# Fitting a minibinder to POP5

How does a small protein hold a surface where exposed hydrophobic side chains lie between positive and negative charges? It must cover the greasy patch while leaving the charged groups with partners or with water. That is the problem posed by our target, Ribonuclease P/MRP protein subunit POP5.

Target sequence: MPPVKRRYILFRIDFIGIDDTIQQQQRPRPIIHEGDLIHSVRDMVQKLYGDYGLASILFNFHAKKFDLTTRTGVFAVKRESYKFLITSLPLIQTIKNYSIRFTILKISGTIRGTLRSLQGYHGRMIHNYKQMLAERKHNQQQQVQEIEKGYESIVDSLIERQN

Starting binder, 92 residues: DDDDDDDDDDLDLEYFLDDLEGLNAKMFEYLYNHFPKRGPGSFYQSIMRKLKNFYEDAKESGDEEKLEKIKKAAEKFQNLYKSYLKKEALNQ

Structure prediction before any mutation:
């Protein structure tokens, strides 16, 4: 059989109301698996478009990758059905009792283009952290250098892929 | 235009069974008649072929738990088909 043409949706999840900088009671990191994401999308598609919408993505929608550390991932869906996902994703408000928000970063027809966009997004995150460190350099000479090294180490640790 | 190099043998059994579990009569009727459009019954034949392939693989490995799950999923899917055929006969 010829291959099914697909669309790849690069997305990010933000957890609303969870702040790792709160000192008092540090909360455990949310644990969300690819199956949780898939079912939340199916539920929203069915809510918006009924059984026919859900049928249009059934057997042809799955997660290629989701990384909880960077909170980014890729959905794959049949080309003819990708509209159901892009309209549904912004409306999903909760997964496993966590308040969340999906943000669509890129829609692509190839996985290579999608991975290139993901790599660019992570590179911009690292650059922004380094710029934040450079802005502080102006106010405290020696400590800005120490902080920059510490922040780069933390940023590298956060961006590194975890299994 | 190259989408990807995957074919049907990359299908994950657990995802496939999960999709079958979510299937209802209205969705079956839609998929049977409209999506994908390759002629009458192509949806049914495609799913049954995949079920048969997974069943034979589980039988060869001797995995009784998978065999039972596939058998139950196949029974549900065939019941949806039988119900659809009965509905179509009454509409004649």
């Amino acid at each position: 059989m010829p291959p099914v043409k697909r669309r790849y949706i690069l997305f990010r999840i933000d957890f609303i109301g969870i702040d790792d900088t709160i000192q008092q009671q540090q909360r455990p990191r949310p644990i969300i698996h690819e199956g949780d994401l898939i079912h939340s999308v199916r539920d929203m598609v069915q809510k918006l478009y009924g059984d026919y919408g859900l049928a249009s993505i059934l057997f042809n929608f799955h997660a290629k990758k989701f990384d909880l550390t960077t909170r980014t991932g890729v959905f794959a869906v049949k080309r003819e059905s990708y509209k159901f996902l892009i309209t549904s994703l912004p409306l999903i408000q909760t997964i496993k009792n966590y308040s969340i928000r999906f943000t669509i970063l890129k829609i692509s027809g190839t996985i290579r283009g999608t991975l290139r966009s993901l790599q660019g997004y992570h590179g911009r995150m690292i650059h922004n952290y380094k710029q934040m460190l450079a802005e502080r350099k102006h106010n405290q000479q020696q400590q800005v250098q120490e902080i920059e090294k510490g922040y780069e180490s933390i940023v590298d640790s956060l961006i590194e892929r975890q299994n | 235009d190259d989408d990807d190099d995957d074919d049907d043998d990359d299908l994950d059994l657990e995802y496939f069974l999960d999709d079958l579990e979510g299937l209802n009569a209205k969705m079956f009727e839609y998929l049977y008649n409209h999506f994908p459009k390759r002629g009458p019954g192509s949806f049914y034949q495609s799913i049954m072929r995949k079920l048969k392939n997974f069943y034979e693989d589980a039988k060869e490995s001797g995995d009784e738990e998978k065999l039972e799950k596939i058998k139950k999923a196949a029974e549900k899917f065939q019941n949806l088909y039988k119900s659809y055929l009965k509905k179509e006969a009454l509409n004649q």

None of these binders has been made or assayed; structures and outcomes alike are computed. Each candidate is compared with the template, the best design so far.

## M to I at position 27

Does this candidate gain or lose affinity?

Result: It loses predicted affinity, and the template stays. In helix 2, binder M27 rests against target D51, L54, A55 and L58. With isoleucine, the binder cannot be placed reliably, perhaps because this side chain's particular shape fits poorly.

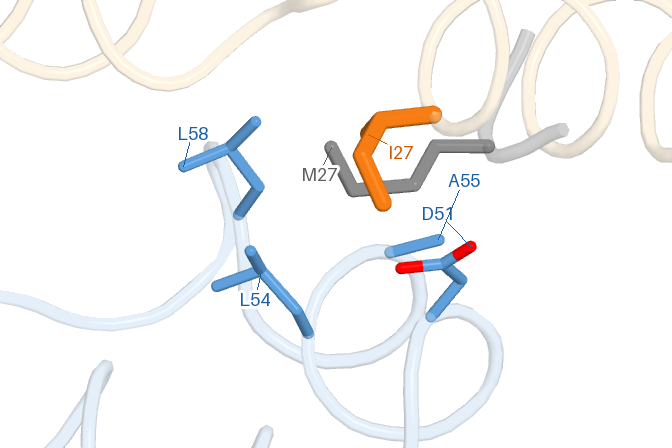
M to I at position 27, old side chain gray and new orange, with target D51, L54, A55 and L58 in blue. Throughout, dashed lines are the polar contacts of just the one model drawn; a bond that most other predictions lack is treated as absent in the text.

## F to Y at position 35

If only improvements count, does this replacement qualify?

Result: It doesn't; predicted binding is about flat. The binder's loop residue F35 only grazes target K78, and tyrosine finds no lasting partner for its added hydroxyl. Phenylalanine stays.

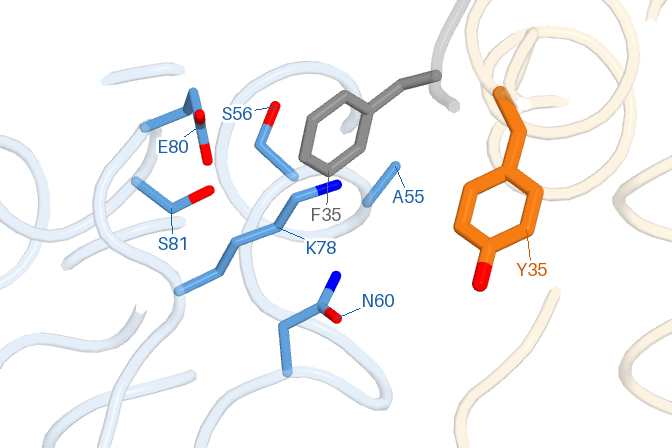
F to Y at position 35, near target A55, S56 and K78.

## Y to N at position 30

Is asparagine an upgrade over the template?

Result: No, it is a large predicted downgrade. Binder Y30, in helix 2, lies against target Y52. The candidate has no dependable pose, suggesting that a short, polar amide cannot supply that packing.

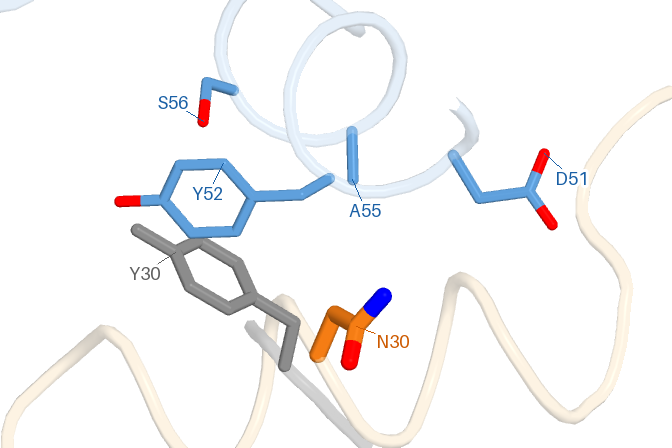
Y to N at position 30, near target D51 and Y52.

## F to L at position 43

Is leucine tolerated without loss of affinity?

Result: No, predicted affinity falls sharply. Binder F43 reaches from helix 3 to target F59. Leucine is still hydrophobic, yet the binding arrangement becomes uncertain, so the ring's reach and shape probably matter.

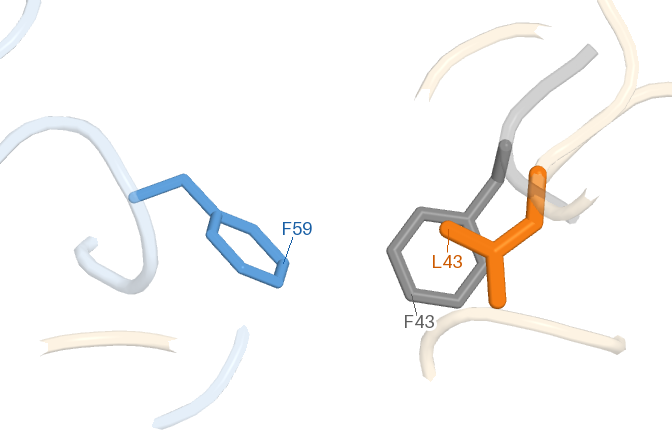
F to L at position 43, beside target F59.

## R to L at position 38

Does this replacement impair binding?

Result: No; modelled binding is essentially intact. The binder's loop residue R38 touches target M1, while leucine makes no consistent contact. That touch seems dispensable, but the template is unchanged.

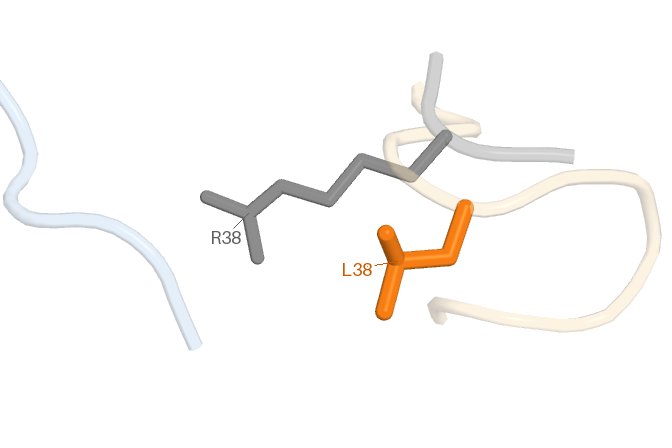
R to L at position 38, the old binder overlaid on the new pose, with no target residue nearby.

## D to Y at position 3, D to E at position 19, N to S at position 24

Together, do these raise or lower affinity?

Result: They lower predicted affinity greatly. In the binder's loops, D3 skims target G109 and T110, and N24 skims target D51. Binder D19, in helix 1, does more: it forms a salt bridge with target R42, lies against L58 and F59, and hydrogen-bonds to the F59 backbone. Lengthening it could disturb that geometry, but the candidate has no reliable pose and no single replacement can be blamed.

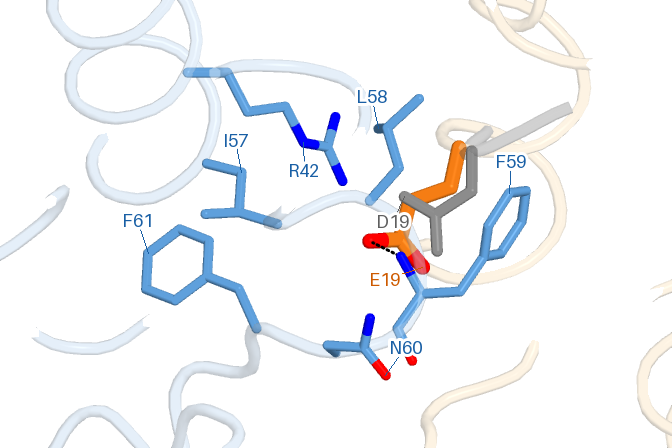
D to E at position 19, near target R42, L58 and F59.

## Y to M at position 30

Does methionine earn a place by improving binding?

Result: It doesn't; predicted binding drops steeply. The binder loses the ring that meets target Y52, and no trustworthy pose emerges. Hydrophobicity alone is apparently insufficient here.

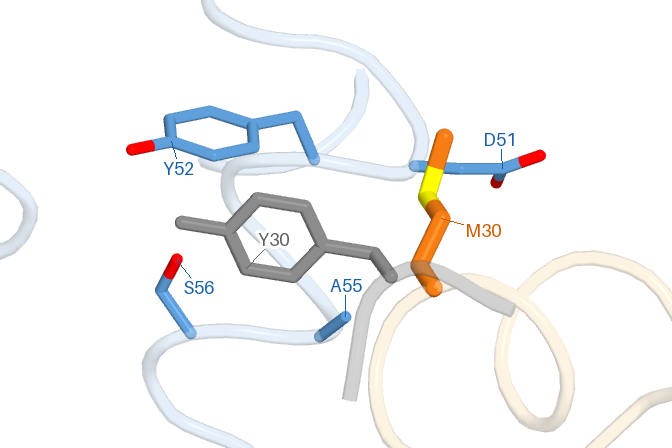
Y to M at position 30, near target Y52 and A55.

## M to V at position 27

Is valine an upgrade?

Result: Yes, it is a predicted upgrade, and this candidate becomes the template. Binder V27 keeps target D51, L54 and A55 but gives up L58. The pose shifts: binder D7 gains a salt bridge to target R6, and binder D18 gains packing with target H39 and a backbone hydrogen bond to R42, while binder D19 leaves target L58. Valine, one carbon smaller than isoleucine, may allow a seating that isoleucine obstructs.

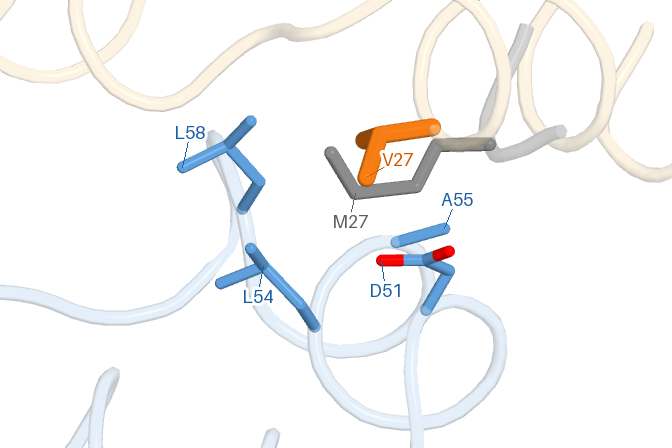
M to V at position 27, with target D51, L54, A55 and L58.

## L to W at position 31

Is tryptophan tolerated here?

Result: No, the predicted loss of affinity is large. Binder L31, in helix 2, nestles against target A55 and F59. Tryptophan leaves the pose unresolved, plausibly because its double ring crowds this space.

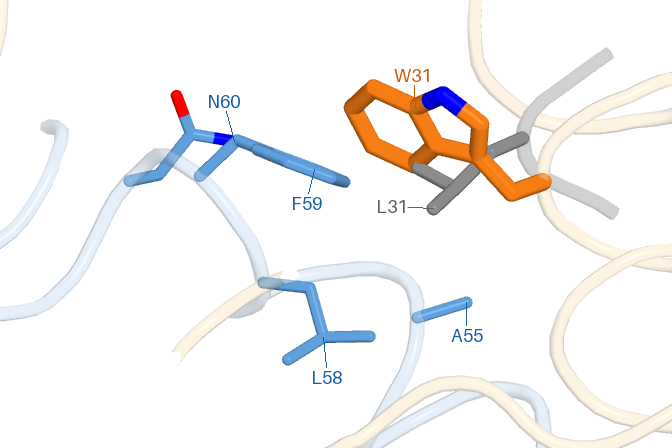
L to W at position 31, near target A55 and F59.

## D to P at position 1

Does proline at the terminus impair binding?

Result: No; computed binding hardly moves, and the template stays. Binder D1 touches target S108 and hydrogen-bonds to the G109 backbone. Proline holds neither contact, so they probably contribute little.

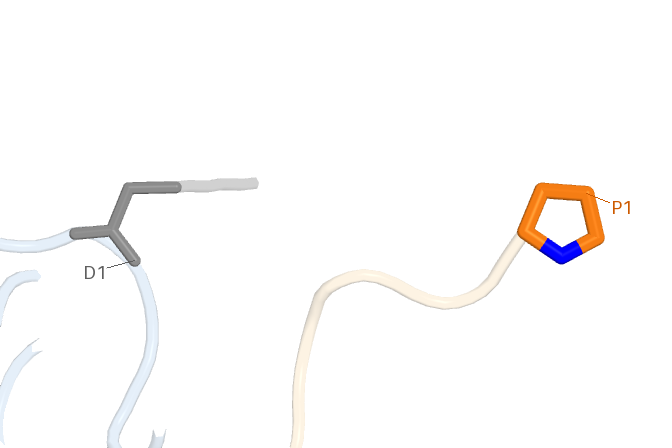
D to P at position 1, the old binder overlaid on the new pose, with no target residue in range.

## F to L at position 35

Does this candidate gain or lose affinity?

Result: It loses predicted affinity. In the current template, binder F35 leans on target A55. Leucine has no stable contact, and binder Y30 also parts from target D51, so the cost may extend beyond the loop.

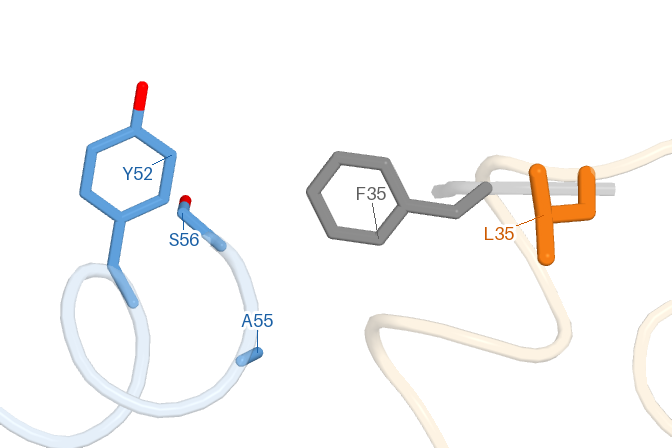
F to L at position 35, near target Y52, A55 and S56.

## Y to I at position 30

On a budget that covers only improvements, does isoleucine qualify?

Result: It qualifies; predicted binding rises, giving a new template. Binder I30 retains target D51 and Y52 and adds A55. Binder F35 now reaches target Y52, although binder D7 loses its salt bridge to target R6. A compact, branched hydrophobe may fit better than polar asparagine or flexible methionine, but those candidates lack binder V27, so the comparison is imperfect.

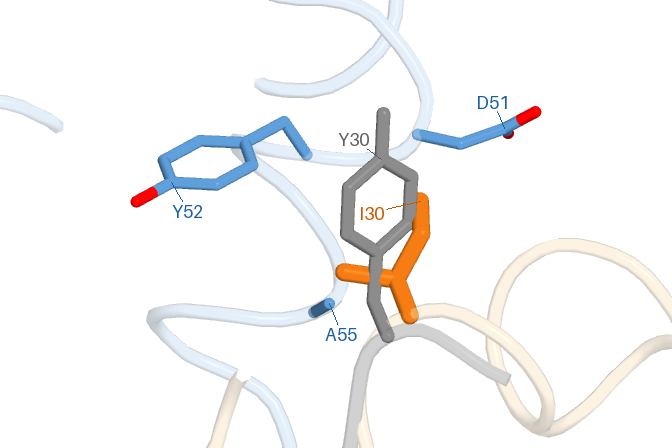
Y to I at position 30, with target D51, Y52 and A55.

## D to N at position 9, R to K at position 38, F to Y at position 43

Is this combination an upgrade?

Result: No, it is a severe predicted downgrade. In the binder's loops, previously unengaged position 9 gains a hydrogen bond to target R161, and position 38 remains free. Binder Y43 only brushes target F59, and binder F35 loses target Y52 and S56. Poorer packing at 43 would agree with the leucine candidate there, though the replacements are not separated.

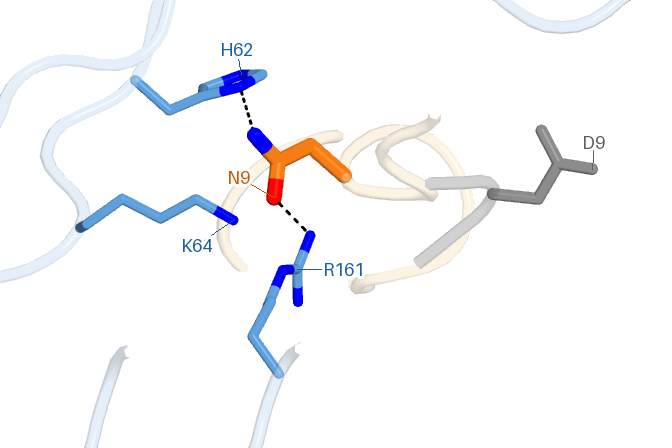
D to N at position 9, the old binder overlaid on the new pose, near target H62, K64 and R161.

## Y to N at position 15

Can the template accept asparagine without losing affinity?

Result: No, predicted affinity declines. This helix 1 position trades a hydrogen bond to the target A63 backbone for packing against H62. Binder F35 also loses target Y52 and S56; either change might account for the decline.

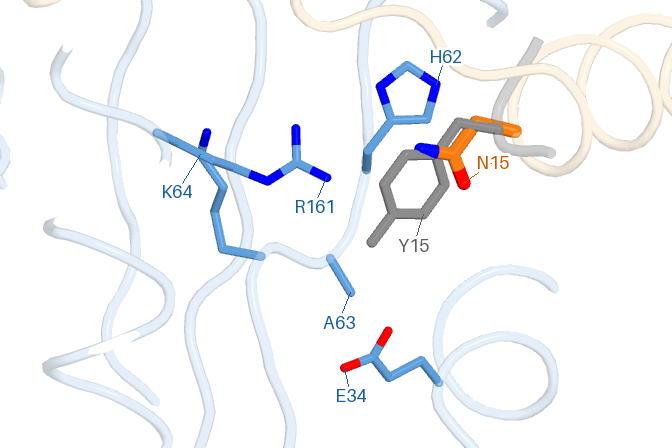
Y to N at position 15, near target H62 and A63.

## D to S at position 1, D to E at position 12, D to E at position 19

Do these replacements impair binding?

Result: Yes, modelled binding is impaired. Binder S1 gains a hydrogen bond to target R112, while loop position 12 stays unengaged. Binder E19 keeps target F59 and H62 but loses the R42 salt bridge. Binder F16 leaves target F59, and binder I30 and F35 leave target Y52. Glutamate's extra length is again a suspect, though never tested alone.

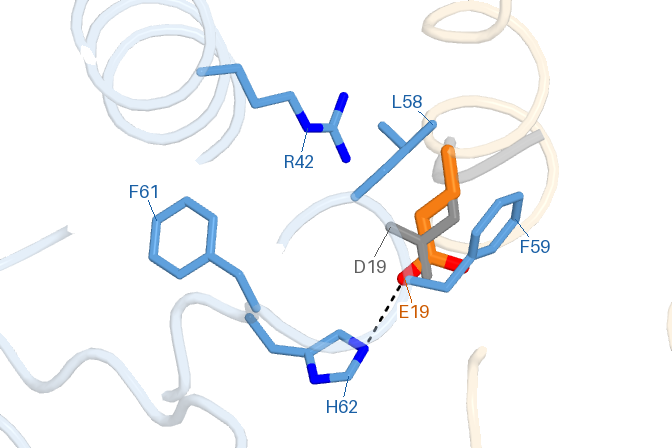
D to E at position 19, near target R42, F59 and H62.

## Y to N at position 15, K to N at position 26, F to A at position 35

Is affinity gained or lost with this trio?

Result: Predicted affinity is gained, and all three enter the template. Binder N15 again exchanges the target A63 backbone for H62. In helix 2, binder N26 keeps lysine's packing against target D51 and adds a hydrogen bond to it. Binder A35 gives up the ring's contacts with target Y52 and S56. Since N15 alone is unfavorable, its companions presumably compensate, but neither can take individual credit.

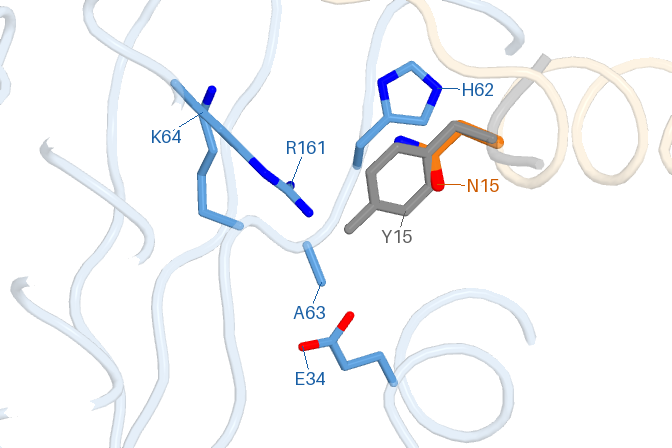
Y to N at position 15, with target H62, A63 and K64.

## H to K at position 34

Does lysine qualify as an improvement?

Result: It doesn't; predicted binding is roughly level, so histidine stays. This helix 2 position swaps a glancing contact with target Y52 for one with S56, and seems peripheral.

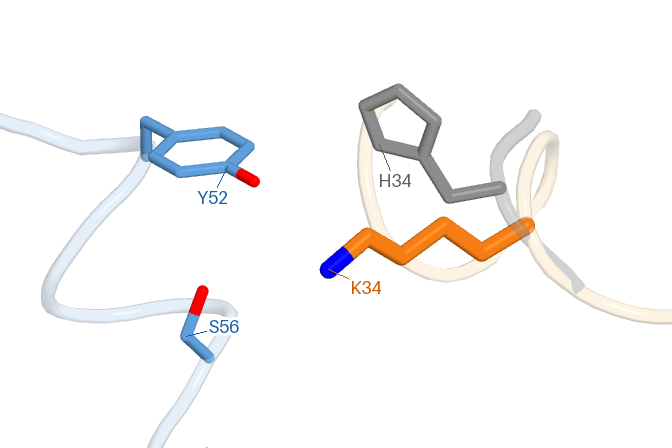
H to K at position 34, near target Y52 and S56.

## What POP5 asks of a binder

The best design carries N15, N26, V27, I30 and A35. It is predicted to bind far better than the start, with a confidently modelled interface.

Final sequence: DDDDDDDDDDLDLENFLDDLEGLNANVFEILYNHAPKRGPGSFYQSIMRKLKNFYEDAKESGDEEKLEKIKKAAEKFQNLYKSYLKKEALNQ

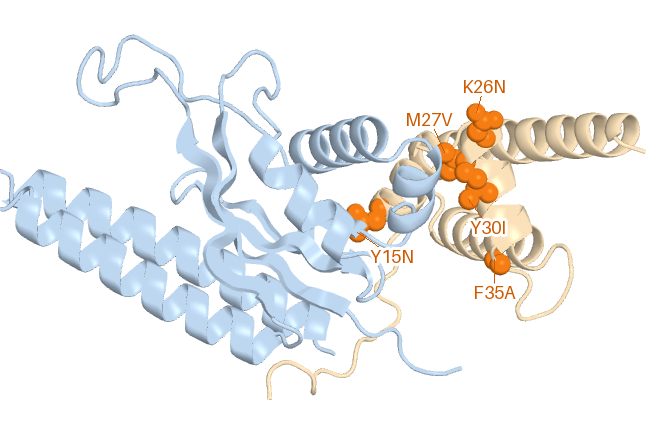
The final complex, target pale blue and binder pale orange, with side chains changed from the start as orange spheres.

The predictions favor a hydrophobic cluster around target F59, built from binder F16, L20, L23, L31, F43 and I47. Next to it, they favor compact, branched side chains, binder V27 and I30, against the target helix bearing D51, Y52, L54 and A55.

Polar partners border this core. Binder D18 and D19 pair with target R42 and hydrogen-bond to target H39 and H62, respectively. The amides of binder N24 and N26 bond to target D51, while binder D5 and D7 bond to target Y8.

On the binder, the predictions discourage isoleucine at 27, asparagine or methionine at 30, tryptophan at 31 and leucine at 43. Glutamate at 19 and tyrosine at 43 look risky, though only from combined replacements. Above all, they favor matching side-chain shape, since a single carbon can separate a gain from a loss.